User: Which surface does the binder cover? The target is a Roadblock/LAMTOR2 domain-containing protein from Thermaceae, and the binder is a nanobody.

Target sequence: MREFEAVLSNLVVEVGGLYAAALGGVDGLMIEGFSRAQAVDLESAVAEHAGLLRATRERYAATMSTPAIQEWLAVGDPIVGYVRPVSDEYFLLCVASPEVNLGQLRLKATQAADVLKGVLS

Starting nanobody: QVQLQESGGGLVQPGGSLRLSCAASGSTSNIKFMGWYRQVPGKERELVATINSDGDTNFADSARGRFTISRGNAKNTVYLQMNNLKPEDTAVYYCWSLTGTKYGEETWGQGTQVTVSS

Predicted complex (target, then binder):
């Protein structure tokens, strides 16, 4: 969908160090994606992160009586992964350089997720 | 293949203005973004401004309010109007384009020097 593509591509271009962004379903399927880095296998990254999100929600529900996950960040080398749920069914995945400004990433990804939620509704 | 050619760089005093232009040629139909990055020696290239195929613009904080980006009538040329230039704007400015596919392809110009010095 052109609206999803526009939100994702604008996000990748706006945030310095952001390699790719995708809208995925918690079922593991990519709805839309954009990458400026050829080495990023975005469909596989979406599938893997959907699995992590499902498992994390299950464990929080079982142990903390609240499955609400608002964001998830893994800081590694050479990759930073960032996940922000858009709804119960969808999430935004961002794949970035370790040198990304995390504050900017979180702010811009939150704004993008809000727009995506509006488009999905 | 996309090819980009910049022009308009030069020496200017603080507070002055310059207009950079960039012409894209070759396989331009899939270009989704055009814009400008800049690089100071020893540092990474940084975003200055972009314009997408819908006309939406984006600016780095350092450029916002002082620079504008626009597109020529043929949509294969972009301009960066730089006003109220400061010494920290001194850099090599690169025209940049990105295709609008799932795996976008970047193209870079050869660069044009902008020097802001009294």
């Amino acid at each position: 969908m052109r609206e999803f593509e526009a939100v994702l591509s604008n996000l990748v271009v706006e945030v310095g160090g952001l390699y790719a962004a995708a809208l995925g379903g918690v079922d593991g399927l990519m709805i839309e994606g954009f990458s400026r880095a050829q080495a990023v296998d975005l469909e596989s990254a979406v599938a893997e992160h959907a699995g992590l999100l499902r498992a994390t929600r299950e464990r929080y529900a079982a142990t903390m009586s609240t499955p609400a996950i608002q964001e998830w960040l893994a800081v590694g080398d050479p990759i930073v992964g960032y996940v922000r749920p858009v709804s119960d069914e969808y999430f935004l995945l961002c794949v970035a350089s370790p040198e990304v400004n995390l504050g900017q990433l979180r702010l811009k990804a939150t704004q993008a997720a809000d727009v995506l939620k509006g488009v999905l509704s | 293949q996309v090819q980009l050619q910049e022009s308009g760089g030069g020496l200017v005093q603080p507070g002055g203005s310059l207009r950079l232009s960039c012409a894209a040629s070759g396989s331009t139909s899939n270009i989704k973004f055009m814009g400008w990055y800049r690089q100071v020696p020893g540092k990474e290239r940084e975003l200055v401004a972009t314009i997408n195929s819908d006309g939406d613009t984006n600016f780095a904080d350092s450029a916002r309010g002082r620079f504008t980006i626009s597109r020529g009538n043929a949509k294969n040329t972009v301009y960066l109007q730089m006003n109220n230039l400061k010494p920290e704007d001194t850099a090599v400015y690169y025209c940049w384009s990105l295709t609008g596919t799932k795996y976008g392809e970047e193209t870079w110009g050869q660069g044009t020097q902008v020097t802001v010095s009294s």

Expert: It covers a face of the target's first helix, a neighboring strand and nearby residues. The nanobody's CDR1 and CDR2 meet the helix, while CDR3 runs along the strand. All structures and binding effects here are computed inferences, not observations. Numbering is sequential along each chain, with no antibody scheme, and mutations are always the binder's.

User: With the start as running best, I claim Y103R with E105A gives a better predicted binder. Agree or disagree?

Expert: Disagree; it is predicted to bind far worse. In CDR3, Y103 rests against the target's S35, and E105 only grazes the target's Q38. The variant has no reliable docking position, so neither mutation can be singled out.

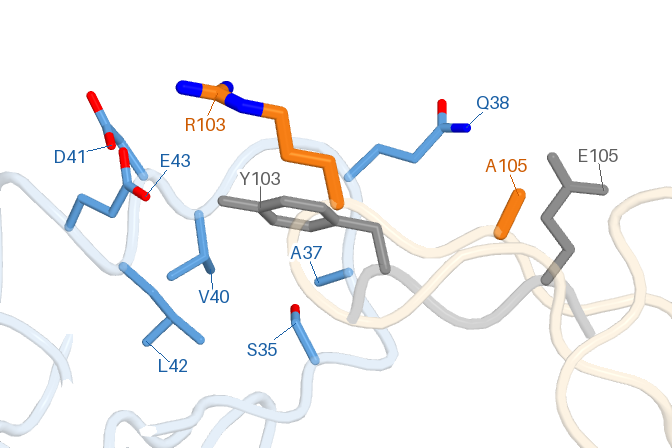
Y103R and E105A near the target's S35, Q38 and L42, with old side chains gray, new ones orange and target residues blue. Here and below, any dashes link polar atoms that lie close in one sampled model; the discussion ignores those that don't recur across predictions.

User: Is predicted binding gained or reduced with F33Y and T101S?

Expert: Reduced. F33 in CDR1 lies against the target's helix residues S9, N10 and V13. Tyrosine adds hydrogen bonds to S9 and N10, while position 101 stays marginal to the interface. The contacts don't explain the loss.

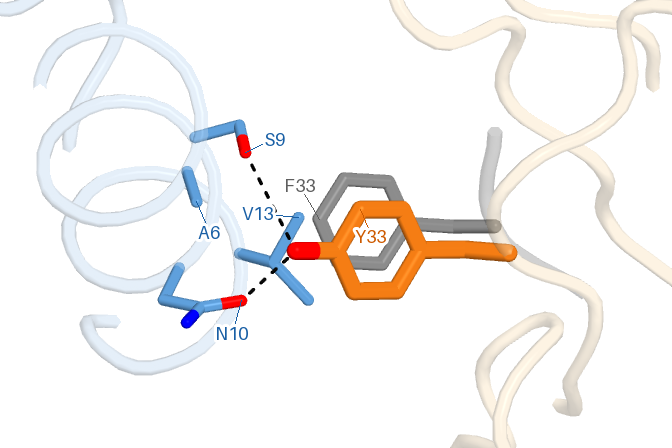
F33Y beside the target's S9, N10 and V13.

User: Does Y103N alone favor predicted binding or disfavor it?

Expert: Disfavors it. Asparagine leaves the target's S35 for Q38. Its small amide probably cannot replace the ring's broad packing surface.

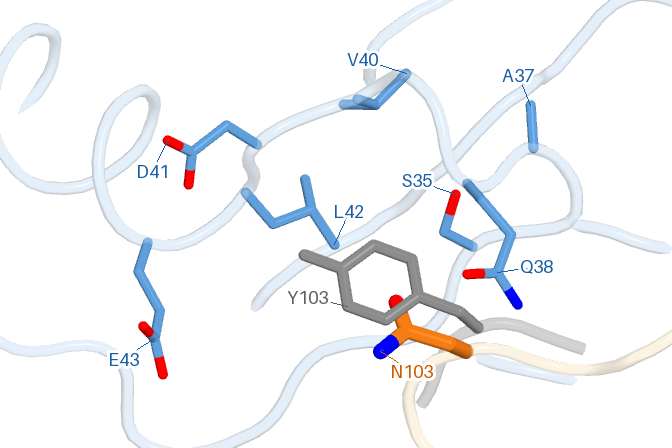
Y103N near the target's S35 and Q38.

User: Should N52S with G100A be considered a gain-of-binding variant?

Expert: No, it is expected to lose binding. N52 in CDR2 hydrogen-bonds to the target's N10, and the shorter serine has no stable contact. Position 100 skims the target's E5 and F34 either way. The lost bond is a plausible cause, though it isn't isolated.

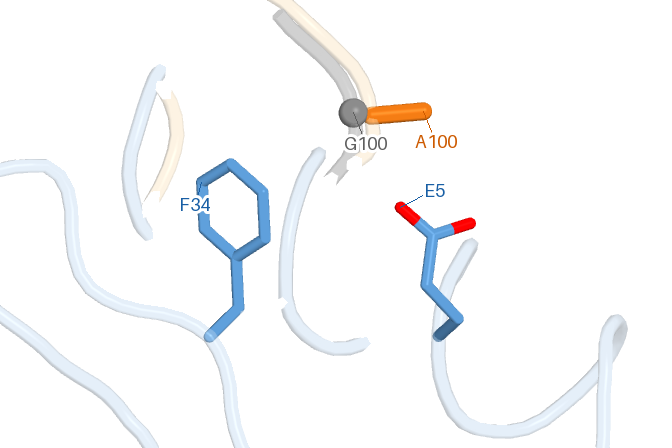
G100A near the target's E5 and F34.

User: Which direction does predicted binding move with N52S and G104R?

Expert: Sharply downward, with no dependable pose. Besides N52's bond, this disturbs G104, whose backbone hydrogen-bonds to that of the target's S35. Arginine may be too bulky where the chains run so close.

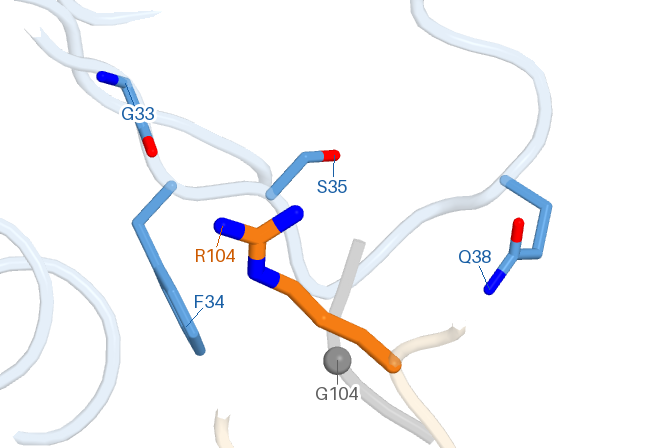
G104R overlaid on the earlier pose, by the target's F34, S35 and Q38.

User: What is the net effect of T101V with K102S?

Expert: A large predicted loss, and the docking becomes uncertain. T101 hardly reaches the target, but K102 packs against its M30, pairs with its S35 backbone and forms a salt bridge with its E43. Serine lacks both reach and charge, which may be the larger problem.

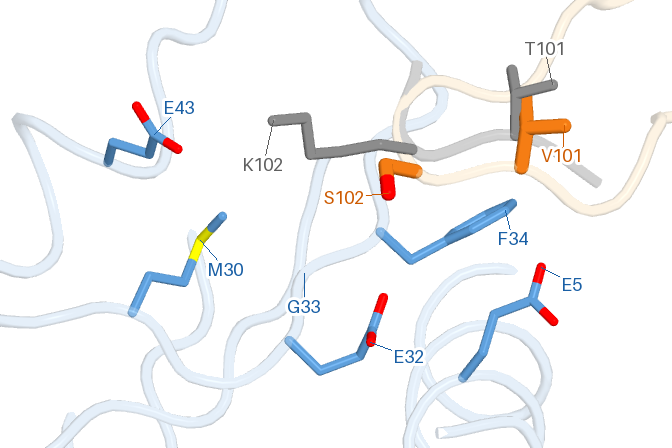
T101V and K102S near the target's M30, E32 and E43.

User: I claim F33L with T50G improves predicted binding. Agree or disagree?

Expert: Disagree; it is predicted to bind much worse, without a credible pose. F33 and CDR2's T50 both touch the target's V13. Shrinking them together probably strips nonpolar cover from the helix.

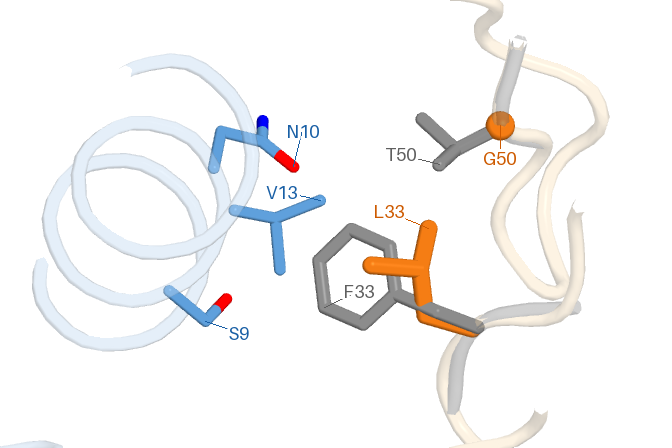
F33L and T50G overlaid on the earlier pose, by the target's S9, N10 and V13.

User: Is binding gained or reduced with N58Y?

Expert: Gained, in the prediction. This CDR2 position packs against the target's E14 before and after, but a ring likely covers more of the glutamate. Y58 also hydrogen-bonds to the target's K108. N58Y joins the running best.

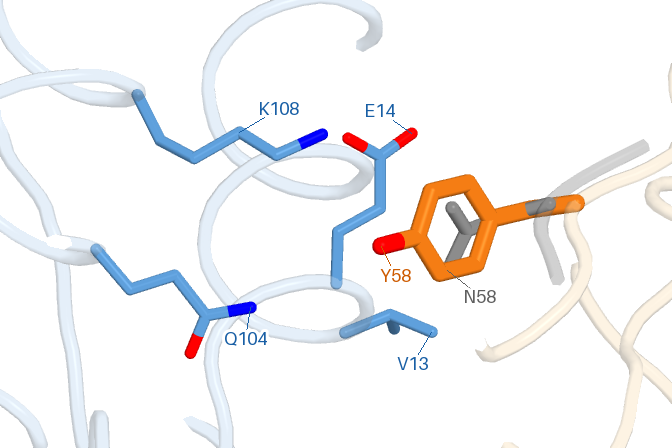
N58Y beside the target's E14 and K108.

User: Does G104Y favor binding or disfavor it?

Expert: The prediction strongly disfavors it, and no trustworthy pose remains. This mutation stands alone, suggesting that the backbone pairing with the target's S35 needs glycine's small size or flexibility.

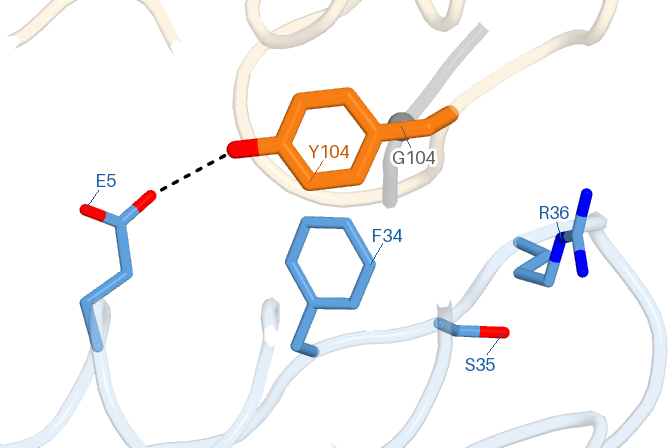
G104Y near the target's F34, S35 and R36.

User: Should Y103T count as a gain-of-binding variant?

Expert: No, it loses predicted binding. Threonine only brushes the target's S35 and A37, and the binder's K102 comes away from the target's M30. The ring may also help seat its neighbor.

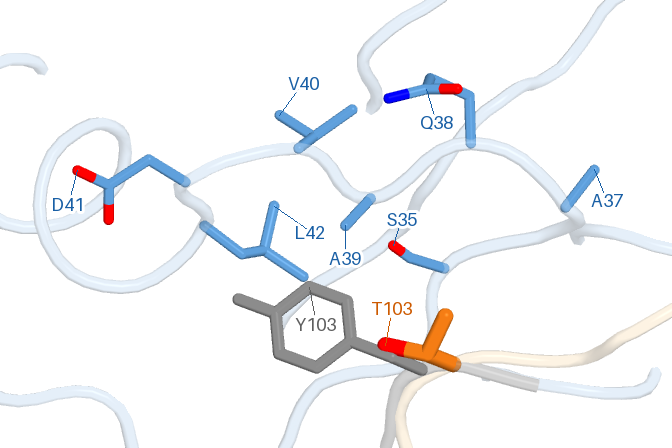
Y103T near the target's S35 and A37.

User: Which direction does binding move with T101Y and K102R?

Expert: Upward, as modeled. Where threonine barely met the target, Y101 packs against its E5 and E32 and hydrogen-bonds to E32. R102 keeps the contacts with the target's M30 and S35 but moves its salt bridge from E43 to E32. The binder's K32 and Y103 also gain packing against the target's F34 and L42, respectively. A hydroxyl and a guanidinium both suit E32's carboxylate, though their contributions can't be separated. Both mutations enter the running best.

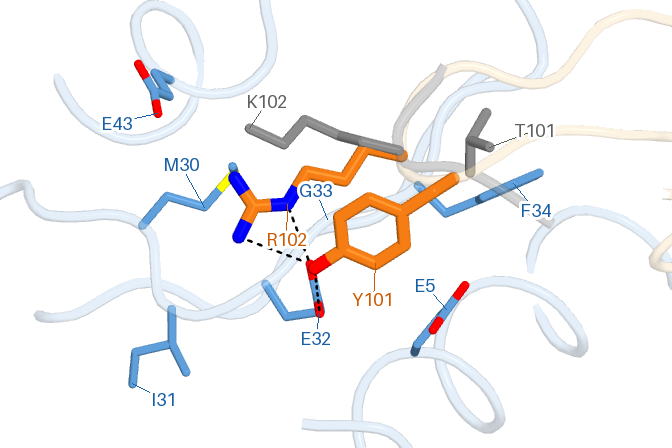
T101Y and K102R beside the target's E5, M30, E32 and E43.

User: What is the net effect of D54Y with E106D?

Expert: Essentially none in predicted binding. In CDR2, position 54 trades a salt bridge with the target's R2 for packing against its A6. In CDR3, D106 preserves the salt bridge to the target's R36. Elsewhere, the binder's N52 regains its bond to N10, while contacts including Y58's bond to K108 drop out. The changes may cancel, and neither mutation is kept.

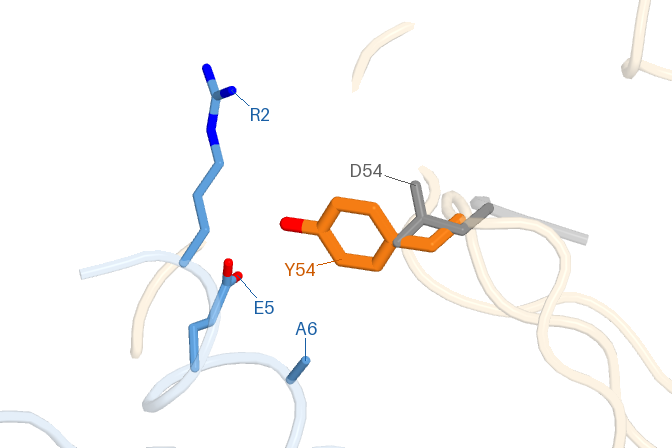
D54Y near the target's R2 and A6.

User: I claim L98F beats the running best. Agree or disagree?

Expert: Disagree; it is predicted to bind worse. L98 in CDR3 lies against the target's F34, and phenylalanine reaches R36 too. However, the binder's F33 shifts off the target's N10 and V13 toward F34, and the binder's K32 loses F34. Despite some new contacts, the larger ring seems to crowd its neighbors.

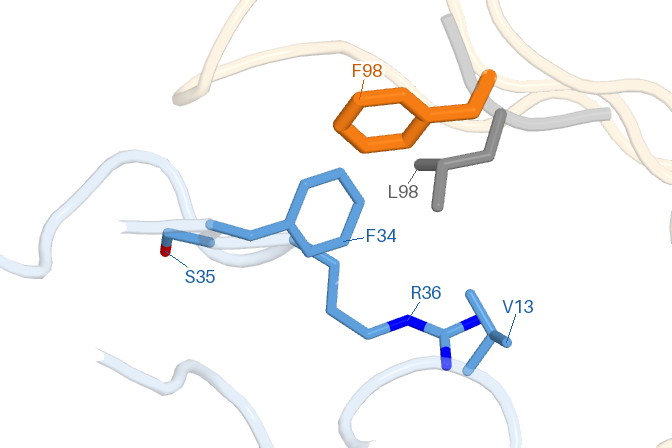
L98F near the target's V13, F34 and R36.

User: Is binding gained or reduced with K32L and L98I?

Expert: Gained, by prediction. In CDR1, L32 gives up lysine's salt bridge with the target's E5 but still packs against its F34, as does I98. The binder's N52 bonds to the target's N10 again, while Y58 loses K108 and G104 loses a bond to Q38. Compact nonpolar side chains plausibly suit F34's ring, though neither earns the credit alone. Both join the running best.

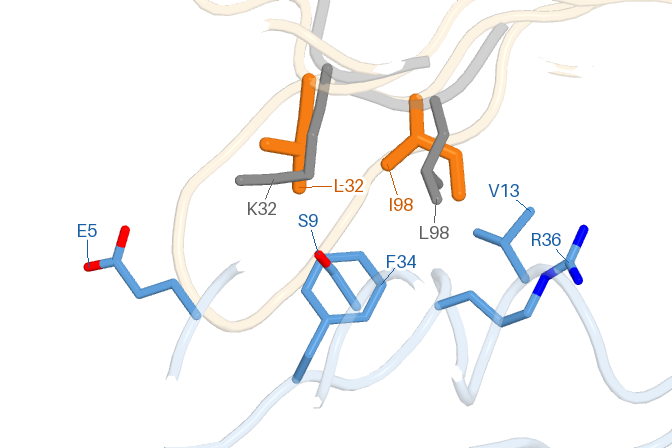
K32L and L98I around the target's F34, with E5 nearby.

User: Does T57L favor binding or disfavor it?

Expert: Neither, the prediction suggests. This CDR2 position makes no lasting target contact as threonine or leucine, so the mutation is dropped.

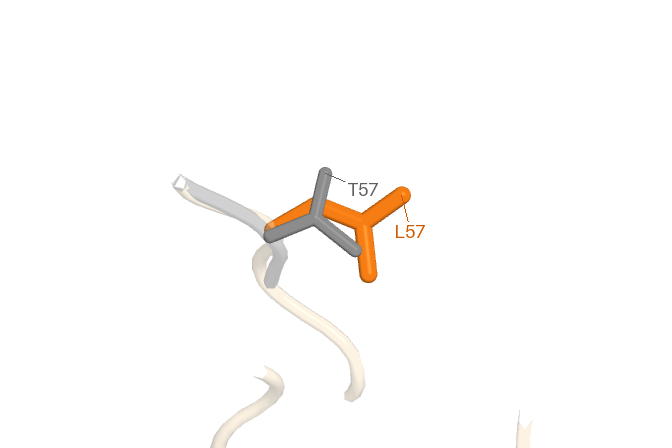
T57L, with no target residue close enough to draw.

User: Should G100Y with G104R be considered a gain-of-binding variant?

Expert: No, predicted binding falls steeply and the pose is unresolved. G100 only skirts the target's F34, while G104 pairs with its S35. Earlier bulky replacements at 104 fare similarly, so this says little about G100Y.

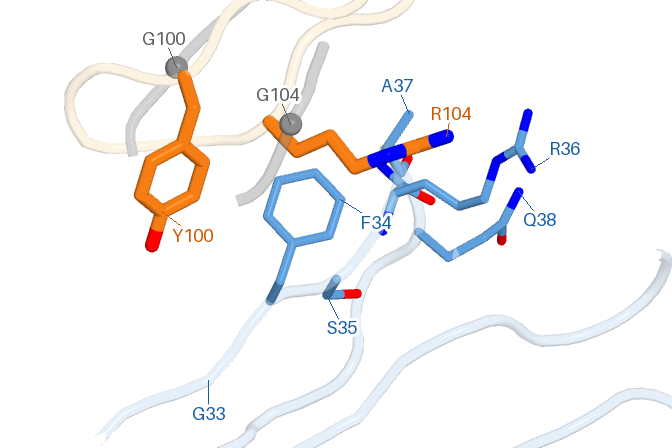
G100Y and G104R overlaid on the earlier pose, by the target's F34, S35 and R36.

User: Which direction does predicted binding move with D54E and E106G?

Expert: Far downward, with no convincing pose. D54 and E106 form salt bridges with the target's R2 and R36, respectively. Position 54 keeps its charge here and tolerates tyrosine in an earlier design, so losing the acid at 106 is the likelier cause.

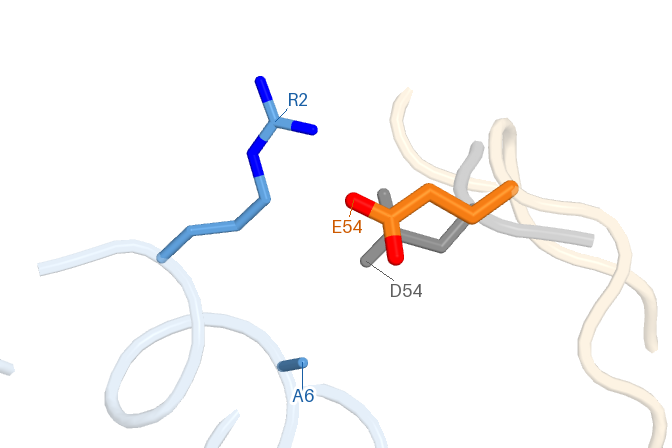
D54E overlaid on the earlier pose, by the target's R2 and A6.

User: What is the net effect of Y58V with G104P?

Expert: A net loss in predicted binding. V58 still meets the target's E14, with less surface to offer. Proline has no backbone NH; the bond to the target's S35 disappears, and P104 packs against F34 instead. The binder's Y101 also loses its bond to E32, and R102 leaves M30. Either mutation could contribute.

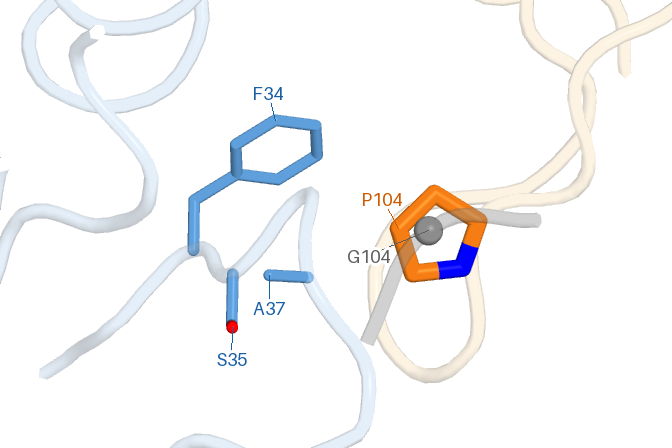
G104P near the target's F34 and S35.

User: I claim R102N is a better binder than the running best. Agree or disagree?

Expert: Disagree; it is expected to bind worse. Asparagine hydrogen-bonds to the target's E32 and the backbones of G33 and S35, but forfeits the salt bridge and the packing against M30. The binder's Y101 loses E32 as well. A short neutral amide seems a poor substitute for length and charge.

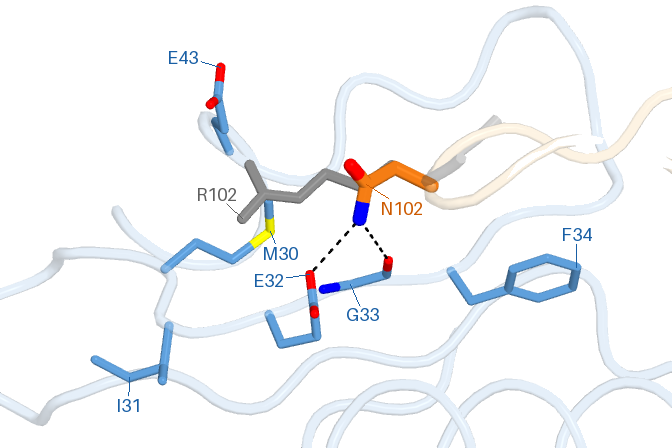
R102N beside the target's M30, E32 and G33.

User: Which design is best overall?

Expert: The one carrying K32L, N58Y, L98I, T101Y and K102R. It is predicted to bind far better than the start, with a confidently modeled interface.

Final nanobody: QVQLQESGGGLVQPGGSLRLSCAASGSTSNILFMGWYRQVPGKERELVATINSDGDTYFADSARGRFTISRGNAKNTVYLQMNNLKPEDTAVYYCWSITGYRYGEETWGQGTQVTVSS

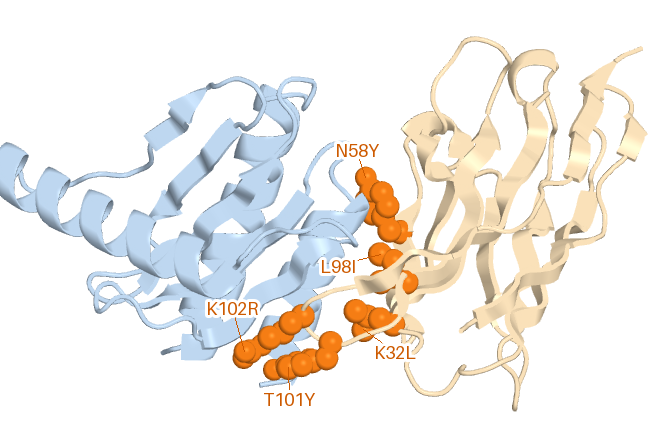
The final complex, with the target pale blue, the binder pale orange and mutated side chains as orange spheres.

User: What does this target want from a binder?

Expert: Along the strand, the predictions favor glycine at binder position 104 for backbone pairing with the target's S35, and tyrosine at 103 against S35 and L42. They favor a long, positive side chain at 102, with R102 and Y101 together engaging the target's E32. An acid at 106 suits the target's R36, and the aliphatic pair L32 and I98 suits its F34.

On the helix, they favor keeping the binder's F33, T50 and W96 around the target's V13, N52 against N10, and tyrosine at 58 against E14. Binder positions 54 and 57 appear more forgiving.

They disfavor bulky residues or proline at 104, small polar residues at 102 or 103, phenylalanine at 98, and shrinking 33 and 50 together. Extra hydrogen bonds alone do not ensure better predicted binding.